# An antibody Fv against a Bacteroidota mRNA interferase

The surface covered by this Fv, on an mRNA interferase from Bacteroidota, comprised a loop rich in alanine and glycine, neighboring strands and the start of a helix. All structures and outcomes here came from computational prediction and may not reflect real binding.

Target: MTQKYEVWLADLDPQYGTEPGKIRPVVIVQSNLINGKIKSTMVCPITTKILSRTNVMRLRLASGAAGLDQESEILISQVRAIDNLRLVKKLGTISTANRQLLDENLKIVLDLG

Starting Fv: VH: QVQLQQSGADLVRPGASVKLSCTASGFSKDDLAFHWVKQRPEQGLEWIGRINTLILRTKYAPKFQDKATLTADTSSNTAYLQLSSLTSEDTAVYYCGRGEDIDSWGQGTTLTVSS VL: DIVMTQSQKLMSTSVGDRVSITCKASQIVDNFVAWYQQKPGQSPKPLIYLASLRNTGVPDRFTGSGSGTDFTLTINNVQSDDLADYFCLQILRAPNTFGAGTKLELK

The binder's heavy (HC) and light (LC) chains are each numbered sequentially. Every mutant was compared with the parent sequence, the best design up to that point.

## The loop from target Arg60 to Glu71

LC L92S shortened a CDR-L3 leucine that lay against target Arg60 and Glu71 and formed a backbone-to-backbone hydrogen bond with Ser63. Predicted affinity fell sharply, and no reliable pose emerged. Serine has the same backbone groups, so the missing hydrophobic bulk was the likelier cause.

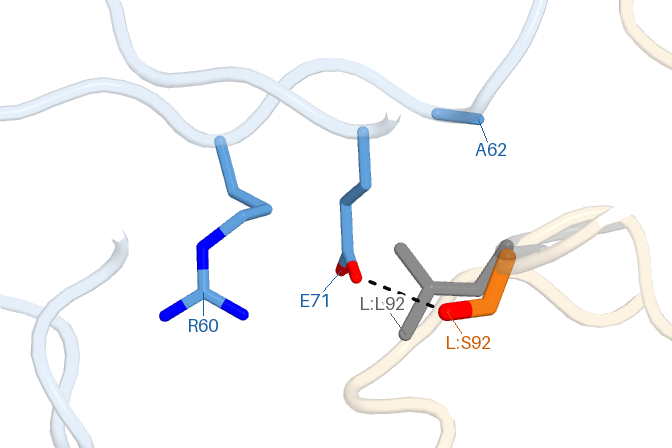
LC L92S near target Arg60, Ala62 and Glu71, with the old side chain gray, the new one orange and target residues blue. Only one of the repeated predictions is pictured each time, with dashes for its possible hydrogen bonds; the text goes by what most predictions agree on, which may be fewer bonds.

HC R50E reversed the charge of a CDR-H2 arginine that hydrogen-bonded to target Ser63 and rested on Gly64. It was predicted to destabilize the complex severely, leaving the pose uncertain. Glutamate cannot replace arginine's hydrogen-bond donors and may have been repelled by target Asp69.

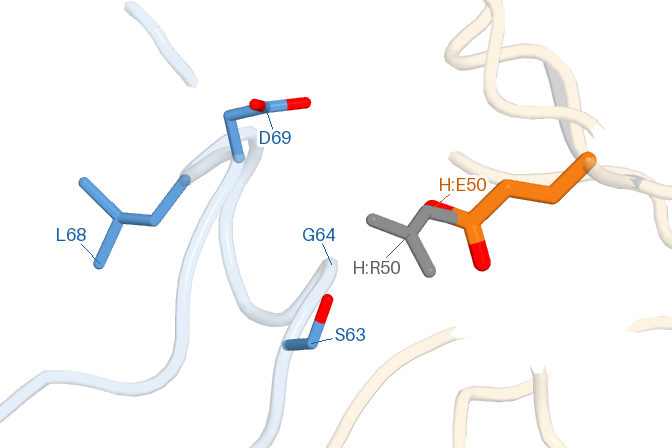
HC R50E, overlaid on the parent pose, with target Ser63, Gly64, Leu68 and Asp69.

LC F32V removed the CDR-L1 ring that covered target Arg60, Leu61 and Ala62. The mutant was far inferior by the score and could not be placed confidently. Valine was probably too small to span those residues.

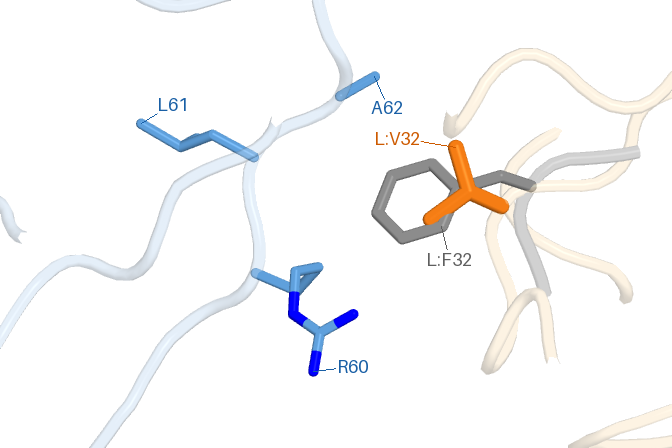
LC F32V with target Arg60, Leu61 and Ala62.

HC E100L replaced a CDR-H3 glutamate in contact with target Ala65. It was expected to reduce affinity greatly. The leucine touched both Gly64 and Ala65, while target Ala62 lost LC Ile91 as a partner and gained LC Leu92. These modest shifts did not explain so large a drop.

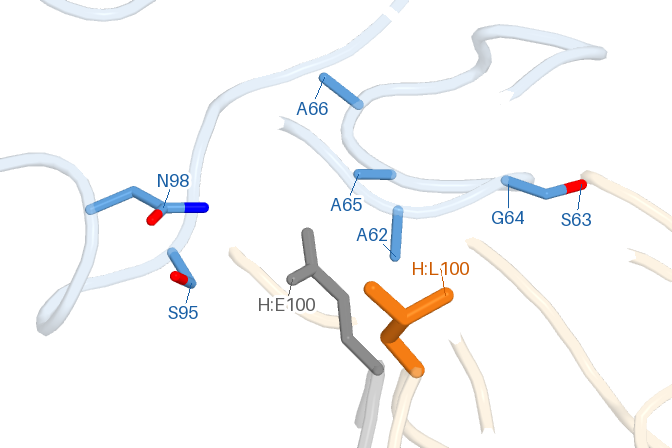
HC E100L with target Ala62 through Ala66, Ser95 and Asn98.

## The helix and the flanks of the loop

LC L50Y altered a CDR-L2 leucine that only grazed target Ala97. Predicted affinity stayed about level, and the change was not kept. Tyrosine packed on Ala97 and hydrogen-bonded to target Ser95 and Asn98; HC Asp30 and Ile55 also reached target Thr93 and Lys89, respectively. The new hydrogen bonds may merely have replaced ones to water.

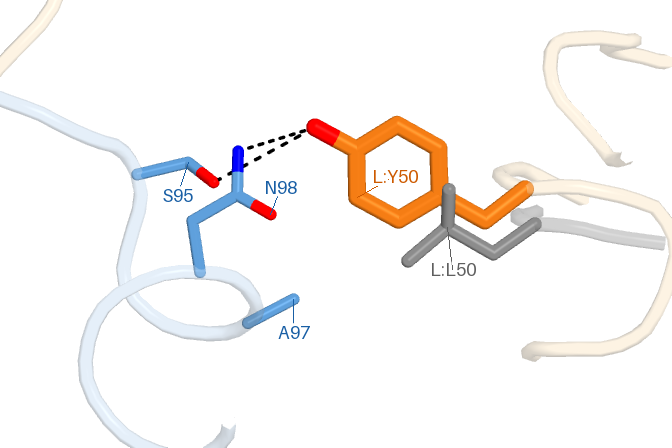
LC L50Y with target Ser95, Ala97 and Asn98.

LC F32Y + L92N changed both residues that packed around target Arg60. The pair was predicted to destabilize the complex strongly, with no dependable pose. Extra polarity may have suited this patch poorly, though neither change was tested alone.

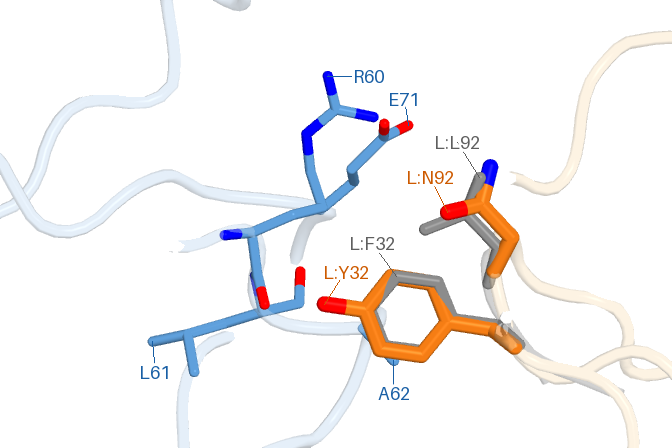
LC F32Y + L92N, overlaid on the parent pose, with target Arg60, Leu61, Ala62 and Glu71.

In HC D30W + LC R93S, the original aspartate hydrogen-bonded to target Thr96 and paired with Arg99, while the arginine lay against target Glu71 in a salt bridge. Predicted affinity dropped steeply, and the binding mode was unresolved. Losing two charge pairs was a plausible cause, as was the bulk of tryptophan.

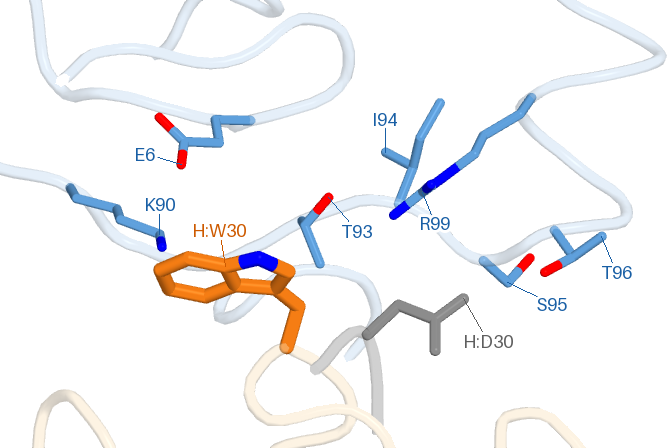
HC D30W, overlaid on the parent pose, with target Glu6, Lys90 and Thr93 through Thr96, plus Arg99.

## The strand from target Lys89 to Thr93

HC I55F enlarged a CDR-H2 isoleucine that sat on target Leu91. By the score it was far inferior, and it lacked a trustworthy pose. A rigid ring may not have fitted where the compact, branched side chain did.

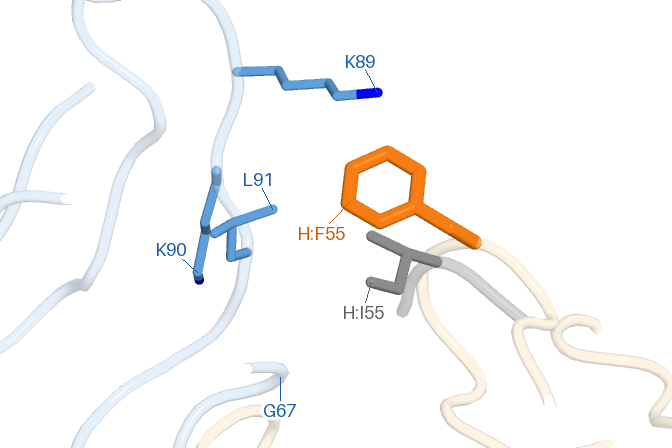
HC I55F with target Gly67, Lys89, Lys90 and Leu91.

HC L32Y changed a CDR-H1 leucine with no consistent target contact. It was expected to enhance affinity and became the parent sequence. Tyrosine hydrogen-bonded to target Lys90 and packed on Lys90 and Gly92, probably because its length and hydroxyl let it bridge a gap. HC Asp30 and Ile55 gained contacts with target Thr93 and Lys89, but these had also appeared with LC L50Y without a net benefit.

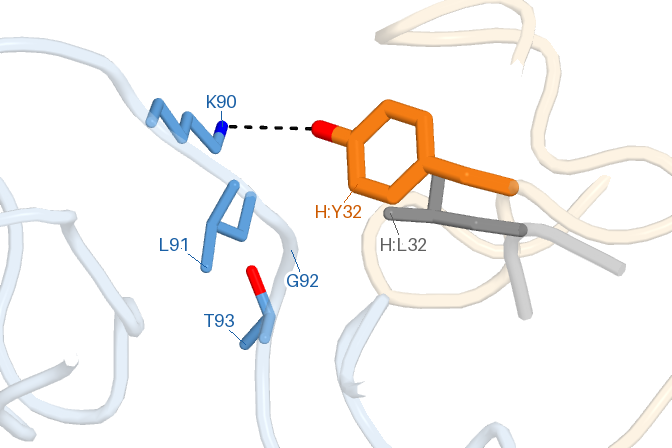
HC L32Y with target Lys90, Leu91, Gly92 and Thr93.

## Around target Ser63, Asp69 and Glu71

HC R50Q + N52M replaced the arginine at target Ser63 and Gly64, which now also bonded to the Asp69 backbone, and an asparagine that brushed target Gly67 and Leu91. Predicted affinity fell far below that of the parent sequence, without a settled pose. Glutamine lacks arginine's reach and charge, although methionine could also have contributed.

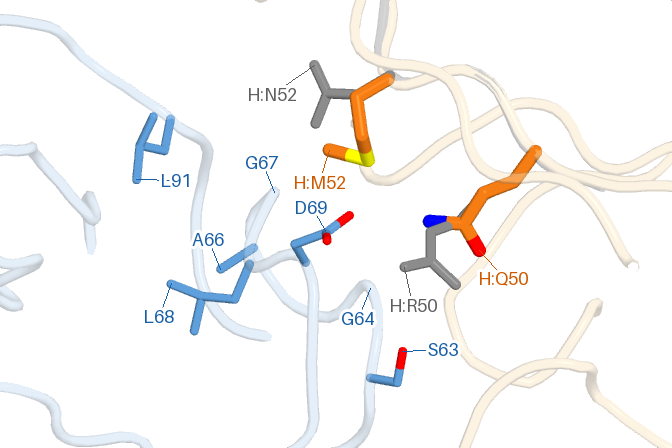
HC R50Q + N52M, overlaid on the parent pose, with target Ser63, Gly64, Ala66 through Asp69 and Leu91.

HC K59R + LC L92F exchanged a lysine salt-bridged to target Asp69 and the leucine at target Ser63 and Glu71. The mutant was comparable by the score, so the parent sequence stayed. HC Arg59 kept the bridge and added a bond to the Asp69 backbone, while LC Phe92 retained the Ser63 bond and packed on Arg60 and Glu71. HC Arg50 also paired with Asp69, and LC Asp30 packed on Arg60. Preserving charge at one position and hydrophobic bulk at the other apparently sufficed.

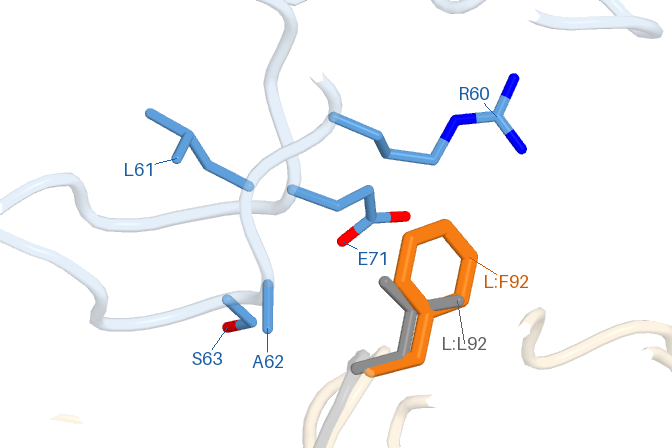
LC L92F with target Arg60 through Ser63 and Glu71.

LC F32Y + L92H modified the ring over target Arg60, Leu61 and Ala62, along with the leucine at Ser63 and Glu71. A large reduction in affinity was expected, and no pose was convincing. Since both F32Y mutants fared badly, the added hydroxyl could have been responsible, but so could the polar replacements for leucine.

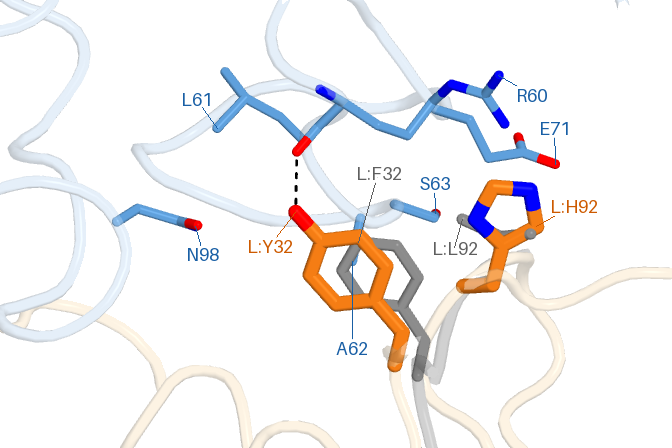
LC F32Y + L92H, overlaid on the parent pose, with target Arg60 through Ser63, Glu71 and Asn98.

## The heavy-chain footprint and the loop beside it

HC A33N + R57A changed two residues without stable target contacts in the parent sequence, although Arg57 had bonded to the target Gly67 backbone in the starting design. The pair was predicted to stabilize the complex, and both changes were carried forward. HC Asn33 hydrogen-bonded to the target Gly64 backbone, Ala57 made no lasting contact, and HC Ile55 gained packing on target Gly67. An amide suits the accessible backbone of glycine, and trimming arginine may have let the loop settle, but their contributions could not be separated.

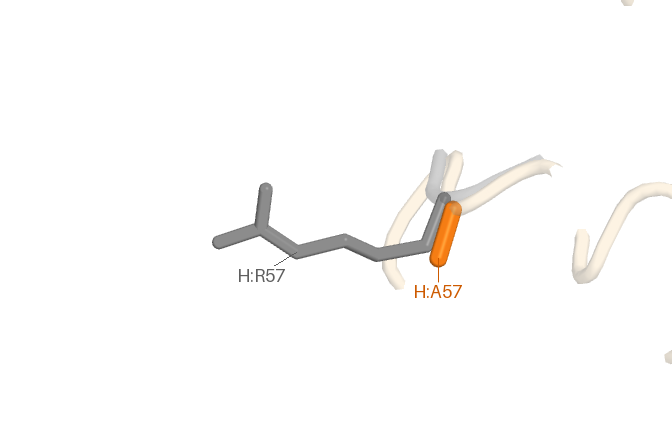
HC R57A, with no target residue close enough to be drawn.

HC D30S + N52G shortened the aspartate that touched target Thr93 and paired with Arg99, and removed the side chain that skimmed target Gly67 and Leu91. Predicted affinity fell, and the mutant was set aside. Ser30 only brushed target Thr93, Ile94 and Arg99, Gly52 made no steady contact, and HC Ile55 left Gly67. The lost salt bridge or a more flexible CDR-H2 could have accounted for this.

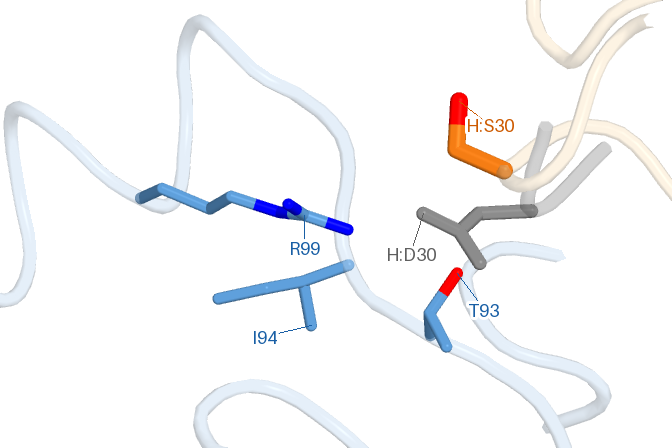
HC D30S with target Thr93, Ile94 and Arg99.

HC R50N + LC L92E replaced the arginine at target Ser63, Gly64 and Asp69 and the leucine at target Arg60, Ser63 and Glu71. The mutant was far inferior by the score, with no credible pose. Asparagine was probably too short, and glutamate put a negative charge near Glu71.

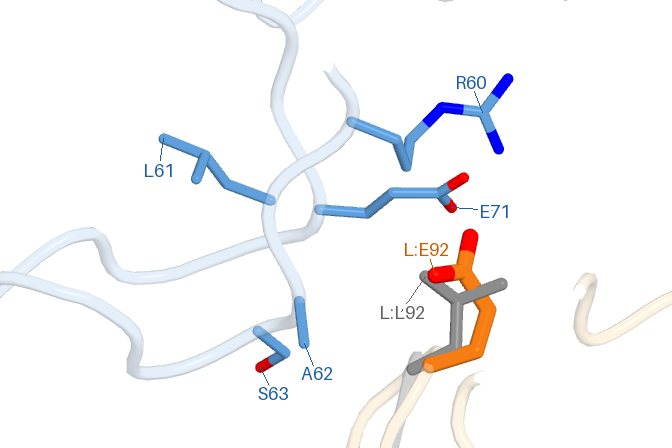
LC L92E, overlaid on the parent pose, with target Arg60 through Ser63 and Glu71.

## What the target surface favored

The best design carried HC L32Y + A33N + R57A. It was far superior to the start by the score, with a moderately confident predicted interface.

Final Fv: VH: QVQLQQSGADLVRPGASVKLSCTASGFSKDDYNFHWVKQRPEQGLEWIGRINTLILATKYAPKFQDKATLTADTSSNTAYLQLSSLTSEDTAVYYCGRGEDIDSWGQGTTLTVSS VL: DIVMTQSQKLMSTSVGDRVSITCKASQIVDNFVAWYQQKPGQSPKPLIYLASLRNTGVPDRFTGSGSGTDFTLTINNVQSDDLADYFCLQILRAPNTFGAGTKLELK

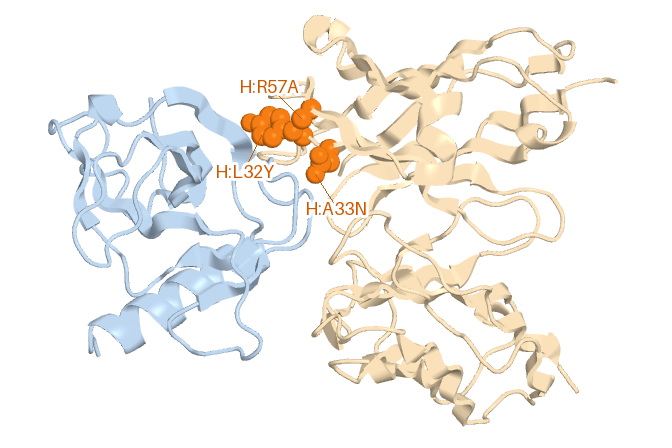
The final complex, with the target pale blue, the binder pale orange and side chains that differ from the start as orange spheres.

The predictions favored a binder that held the target's Arg60–Glu71 stretch with both chains. On the LC, that meant phenylalanine at 32, Ile91 against target Ala62, and a large hydrophobe at 92. On the HC, it meant arginine at 50, a positive charge at 59 for target Asp69, and Glu100 rather than leucine. Asn33, bonded to the target Gly64 backbone, was favored together with Ala57.

Along the target strand, the predictions favored aliphatic HC Leu54 and Ile55 over Leu91, plus tyrosine at HC 32, although its contacts were not evident in the final model. HC Asp30, LC Asp30 and LC Arg93 supplied opposite charges for target Arg99, Arg60 and Glu71, respectively.

The changes to avoid, by these predictions, were replacing HC Arg50, shrinking LC Phe32, placing a ring at HC 55, and putting a small or polar residue at LC 92. Mutants that removed salt bridges also fared poorly, though always with a second change present.